The surface this binder covered, on an Rrf2 family transcriptional regulator from Eubacteriales Family XIII. Incertae Sedis, combined a loop bearing an arginine, an aspartate and a tyrosine with nearby helices rich in acidic and small polar side chains. The binder was a 73-residue minibinder of three helices. All structures and binding effects described here came from computation, not experiment.

Target sequence: MKISTRGRYAIREMVDLAQHGDNNYTPLKEIAERQDISEKYLESITKVLVREGLLIGKRGKNGGYKLSRDPYAYTVWDVLSILEADDLAPVACLEPDSEKCPRADKCPTVSMWKEWGHLTEEYFSSITIGQLADLPQPFFEGAYI

Starting binder sequence: NPELTEEELYIKQLRADAKVFFRLVQKMRRGGELSREEKEFMRNFLRKYGDELAAESPSHARFFARVRARLAQ

The binder's first helix lay across target Tyr72, while its third helix and the preceding loop met target Asp78, Glu121 and their neighbours. Each mutant was made from the working design, the best one so far, and compared with it. Edited residues always belong to the binder.

Changing Arg15 to Ile, in the first helix, was expected to reduce affinity. The arginine had formed a salt bridge with target Asp70 and rested against Tyr72. Isoleucine offers neither the charge nor the reach, and the mutant had no reliable binding pose.

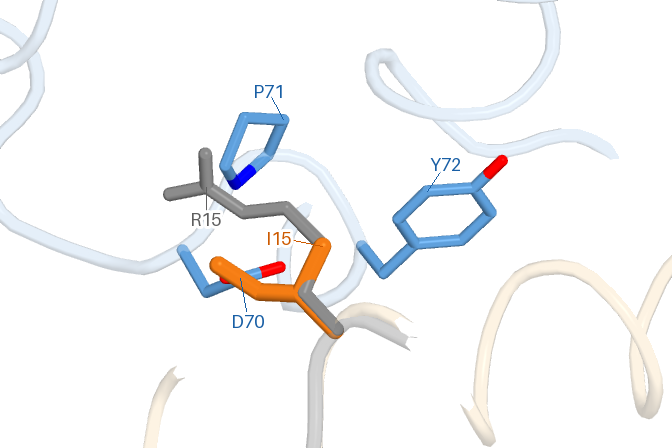
Arg15 to Ile, overlaid on the earlier pose near target Asp70, Pro71 and Tyr72, with the old side chain gray, the new one orange and target residues blue. The close-ups each come from a single predicted structure, whose polar contacts are dashed; the discussion ignores those that don't recur across predictions.

Arg15 to Gln was also predicted to be damaging. Glutamine is polar and fairly long, yet it too left the binder's placement uncertain. Together these mutants suggested that the positive charge facing target Asp70 mattered.

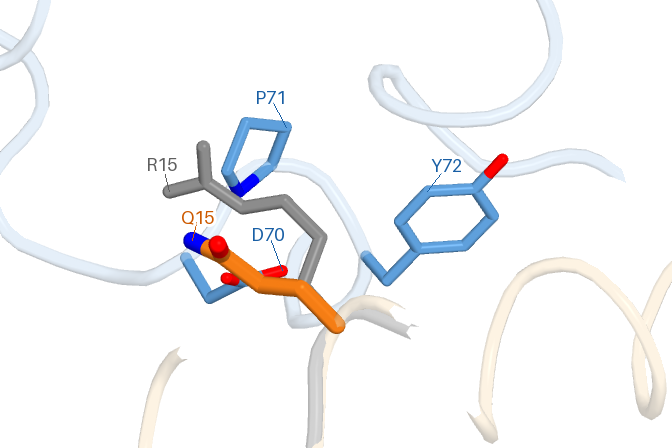
Arg15 to Gln, overlaid on the earlier pose near target Asp70, Pro71 and Tyr72.

Next door, Leu14 to Met was expected to enhance affinity greatly. Leucine had only grazed target Asp70, whereas the longer, more flexible methionine settled against it. Binder Leu53 also gained contact with target Tyr72, although binder Lys19 lost its salt bridge to Asp134. A closer fit around the loop may explain the gain, and this mutant became the working design.

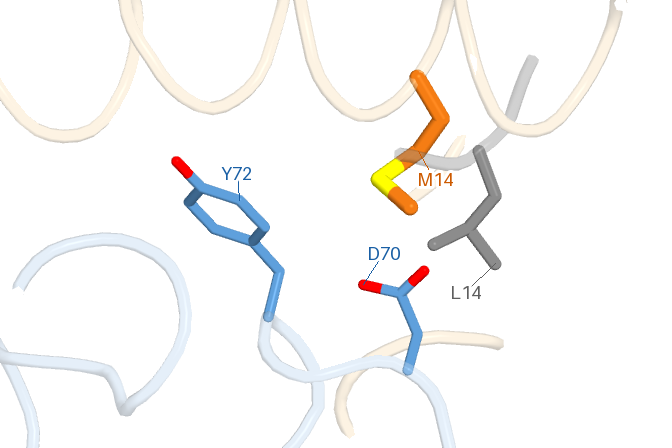
Leu14 to Met beside target Asp70 and Tyr72.

Glu56 to Gln, in the loop after the second helix, was predicted to be damaging. The salt bridge to target Arg69 gave way to a backbone hydrogen bond, probably a poor substitute for paired charges. Binder Lys19 moved from target Asp134 to Tyr72, and Leu53 lost touch with that tyrosine.

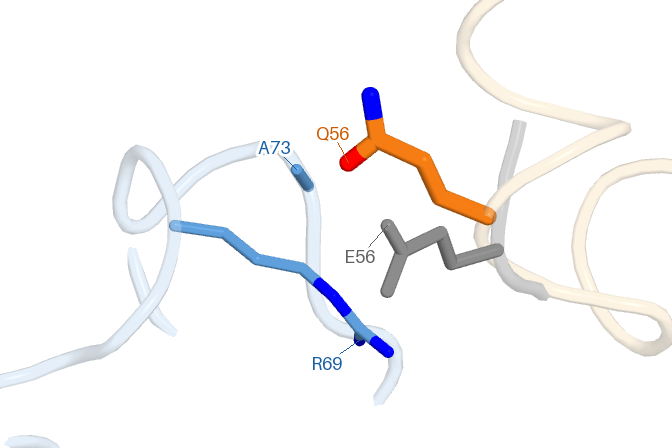
Glu56 to Gln beside target Arg69 and Ala73.

For Leu53 to Val, in the second helix, the prediction was a large reduction in affinity. Leucine had nestled against target Tyr72 and Ala73. The shorter valine hardly reached either, and the binder shifted, suggesting that this nonpolar contact helped to seat it.

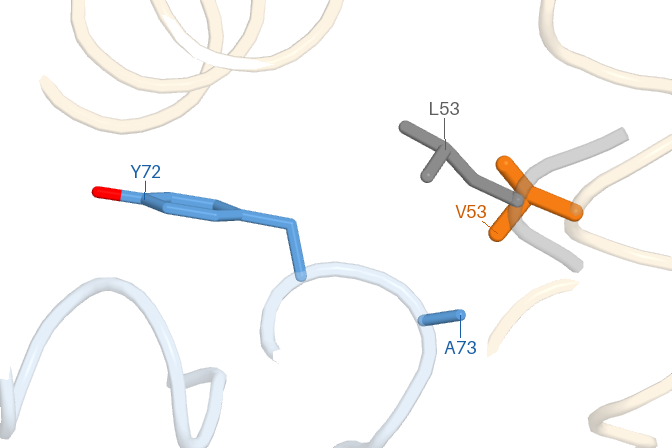
Leu53 to Val beside target Tyr72 and Ala73.

A mutant combining Ala18 to Gln with Phe22 to Leu was predicted to be very damaging. Both first-helix residues had touched target Tyr72, with Phe22 also covering Thr128 and Gln131, and no dependable pose remained. Glutamine may have crowded the tyrosine, or leucine may have covered too little surface.

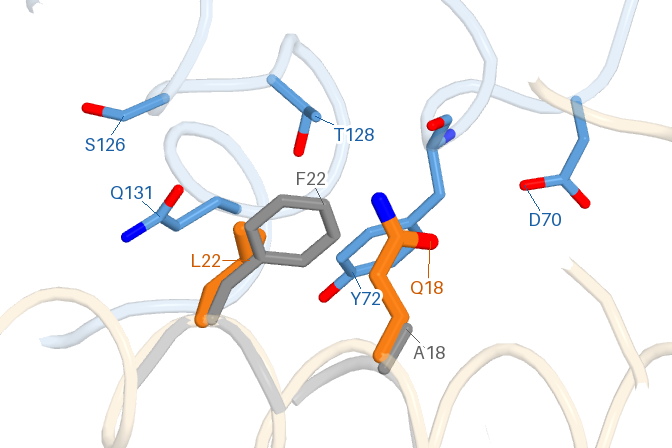
Ala18 to Gln and Phe22 to Leu, overlaid on the earlier pose near target Tyr72, Thr128 and Gln131.

Arg23 to Trp together with Ser59 to Trp was expected to reduce affinity sharply. Arg23 had leaned on target Phe139, while Ser59, in the third helix, lay against Trp77 and hydrogen-bonded to Asp78. The mutant could not be placed with confidence. A bulky ring in the serine's small space was a plausible cause, though neither edit was tried alone.

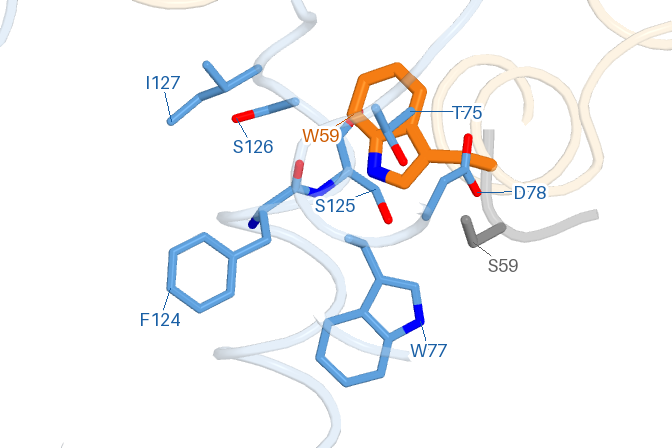
Ser59 to Trp, overlaid on the earlier pose near target Thr75, Trp77 and Asp78.

Pairing Glu40 to Ala with Glu56 to Gln was predicted to be damaging. Position 40, in the second helix, had no lasting contact with the target in either form. Gln56 still touched target Arg69 and made a backbone hydrogen bond, but the salt bridge was gone, as it had been with this edit alone.

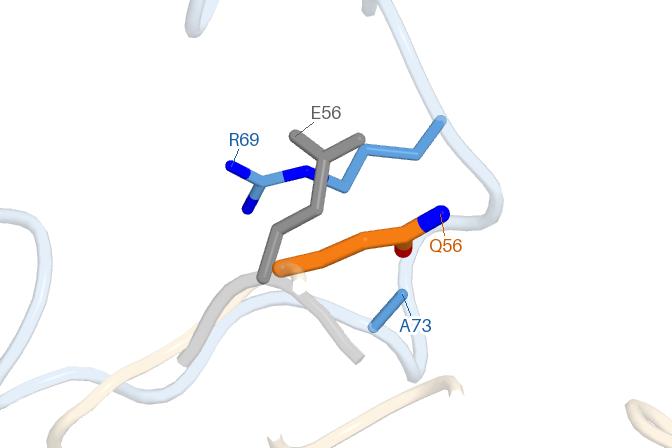
Glu56 to Gln, from the double mutant, near target Arg69 and Ala73.

Arg23 to Val with Arg30 to His, both in the first helix, was predicted to be advantageous. The arginines had touched target Phe139 and Ala143, respectively, near the end of the target chain. Neither replacement kept a steady contact, and binder Gln26 also let go of Phe139. These losses did not explain the gain, but implied that the contacts were dispensable. Both edits entered the working design.

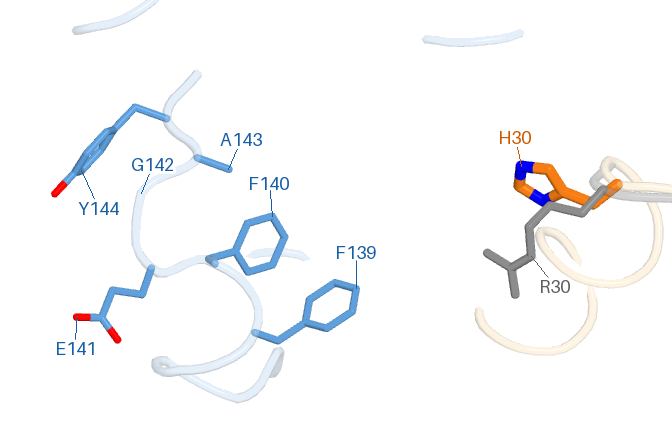
Arg30 to His near the target stretch from Phe139 to Tyr144.

Leu9 to Arg plus Lys48 to Arg was predicted to be tolerated, leaving affinity about the same. These positions, in the first and second helices, made no persistent contact with the target before or after. The edits were not kept.

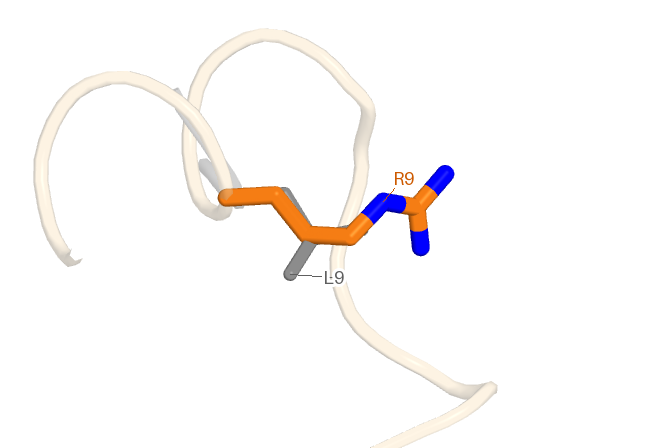
Leu9 to Arg, with no target residue close enough to be drawn.

Introducing Phe22 to His alongside Leu53 to Tyr was expected to reduce affinity. Histidine retained the phenylalanine's contacts with target Tyr72, Thr128 and Gln131. Tyr53 kept the leucine's partners and extended to target Asp70, which binder Met14 no longer touched. The larger ring may have displaced the methionine, but the two edits' effects could not be separated.

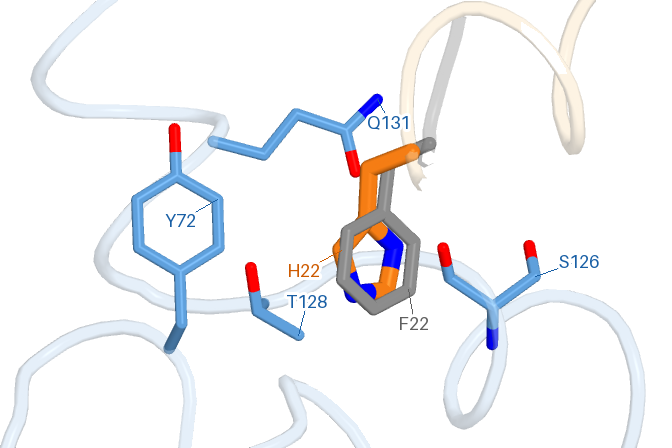
Phe22 to His among target Tyr72, Ser126, Thr128 and Gln131.

In the third helix, Phe63 to Leu with Arg66 to Gln was predicted to be damaging. Phenylalanine had spanned target Glu122, Ser125 and Ser126, while leucine reached only Ser125. Gln66 stayed against Glu122 but could not form the arginine's salt bridge. Either loss might have outweighed what was gained elsewhere, including a restored bridge from binder Lys19 to target Asp134.

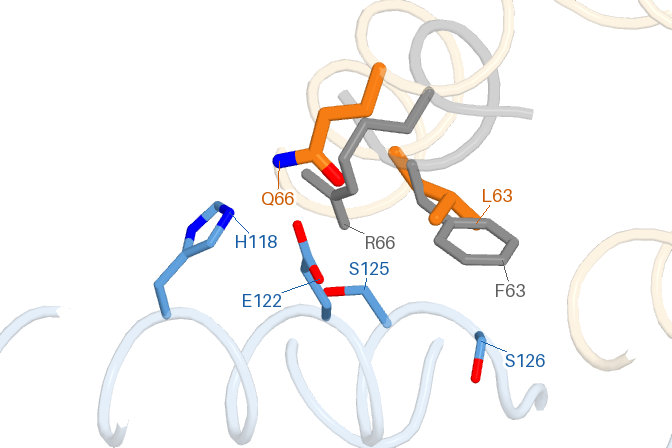
Phe63 to Leu and Arg66 to Gln facing target Glu122, Ser125 and Ser126.

A steep fall in affinity was expected from Leu53 to Val combined with Ser57 to Asp. No credible pose emerged. Valine had already fared badly alone, and the loop residue Ser57 had hydrogen-bonded to target Asp78, which an aspartate would probably repel.

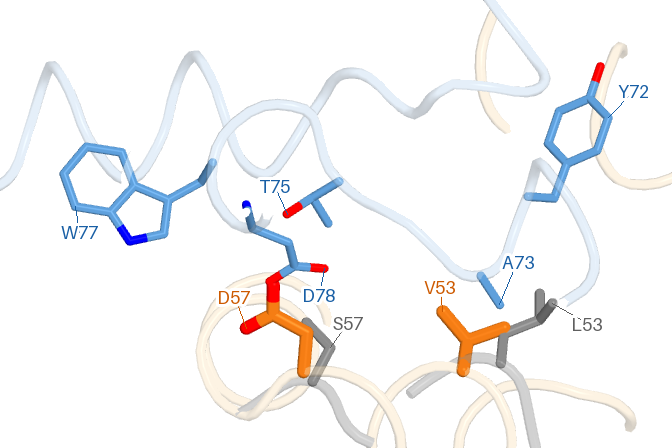
Leu53 to Val and Ser57 to Asp, overlaid on the earlier pose near target Tyr72, Ala73 and Asp78.

Ala18 to Gly was predicted to be highly damaging. Removing the methyl group that sat against target Tyr72 left the binding pose unresolved. Glycine also destabilises helices, so both the contact and its support may have suffered.

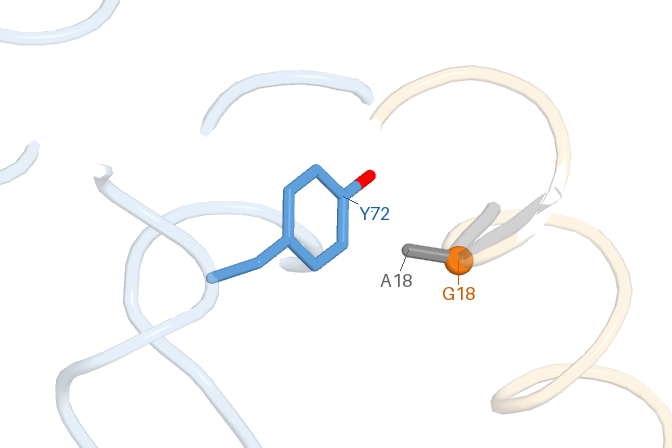
Ala18 to Gly, overlaid on the earlier pose beside target Tyr72.

The mutant carrying Val25 to Phe and Arg66 to Met was expected to reduce affinity. In the first helix, Phe25 pressed on target Ser126, which valine had only brushed, and binder Phe22 traded Tyr72 and Thr128 for Leu135 and Phe139. Met66 touched target Glu122 without a salt bridge. The rearrangement or the missing charge could have been responsible.

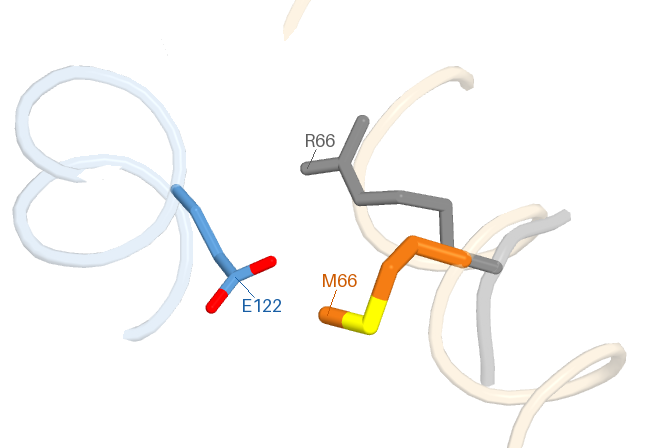
Arg66 to Met beside target Glu122.

Lys19 to Leu with Arg29 to Asn, both in the first helix, was predicted to be severely damaging. Lysine had lain against target Asp134 and arginine against Tyr123, and the mutant found no trustworthy pose. Each edit removed length and positive charge opposite a largely acidic surface, so either could have contributed.

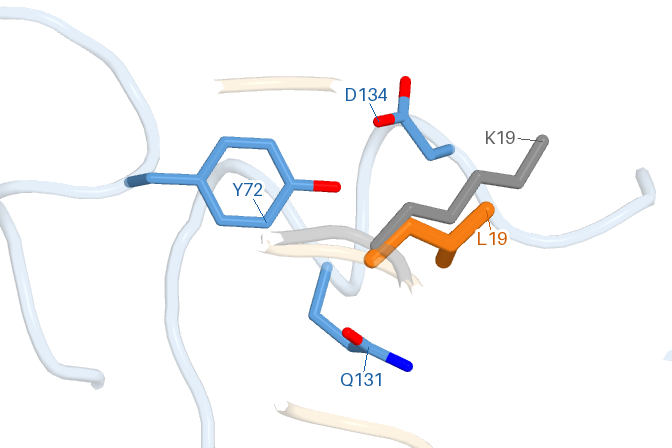
Lys19 to Leu, overlaid on the earlier pose near target Tyr72, Gln131 and Asp134.

Ser59 to Arg was expected to reduce affinity greatly. Although arginine could in principle pair with target Asp78, the serine's hydrogen-bonding partner, the complex could no longer be modelled reliably. As with tryptophan, the space beside target Trp77 was probably too small.

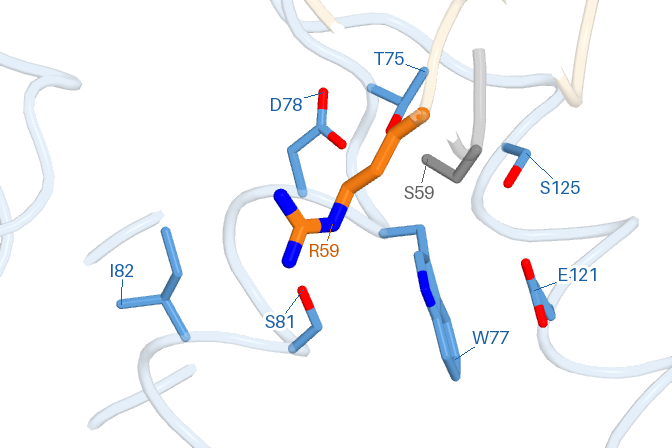
Ser59 to Arg, overlaid on the earlier pose near target Thr75, Trp77, Asp78 and Glu121.

Combining Phe22 to His with Phe63 to Asn was expected to enhance affinity. Position 22 left target Tyr72 and Thr128, kept Gln131, touched Ile127 and hydrogen-bonded to the backbone of Ser126, which a phenylalanine ring cannot do. Asn63 gave up Glu122 but stayed against Ser125 and Ser126. Binder Met14 moved from target Asp70 to Tyr72, and Lys19 regained its salt bridge with Asp134. Polar side chains may suit this serine-rich patch, but His22 had earlier fared worse when paired with Tyr53, so the credit belonged to the pair. Both edits were kept.

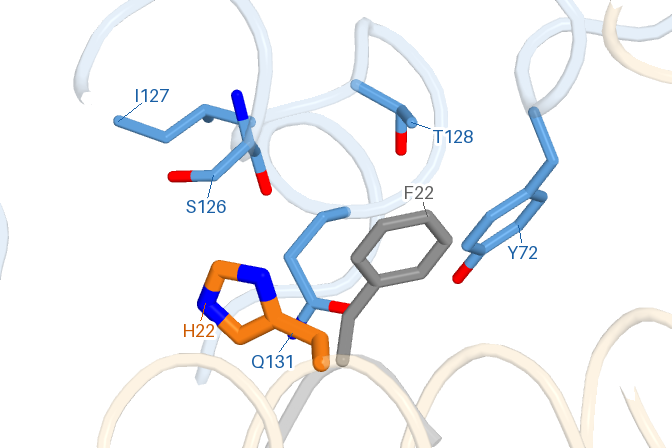
Phe22 to His among target Tyr72, Ser126, Ile127, Thr128 and Gln131.

That mutant was the best design overall, with a confidently modelled interface and a predicted affinity far above that of the start. It carried Leu14 to Met, Phe22 to His, Arg23 to Val, Arg30 to His and Phe63 to Asn.

Final binder sequence: NPELTEEELYIKQMRADAKVFHVLVQKMRHGGELSREEKEFMRNFLRKYGDELAAESPSHARNFARVRARLAQ

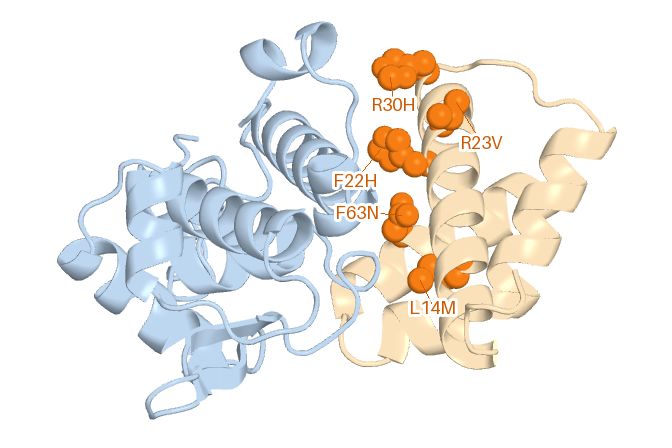
The whole final complex, with the target pale blue, the binder pale orange and side chains that differ from the start as orange spheres.

For this target, the predictions favored a close nonpolar fit around Tyr72, supplied by binder Met14, Ala18 and Leu53. They favored complementary charges nearby, with binder Arg15 facing target Asp70 and Glu56 facing Arg69. On evidence from paired edits only, they also favored keeping binder Lys19 near target Asp134 and Arg66 near Glu121 and Glu122. Small hydrogen-bonding serines at binder positions 57 and 59 suited target Asp78, and the polar pair His22 and Asn63 suited the patch around target Ser126. Contacts with the end of the target chain appeared unnecessary. The changes to avoid were neutralising binder positions 15 or 56, shrinking 18 or 53, enlarging 59 and, probably, placing an acid at 57.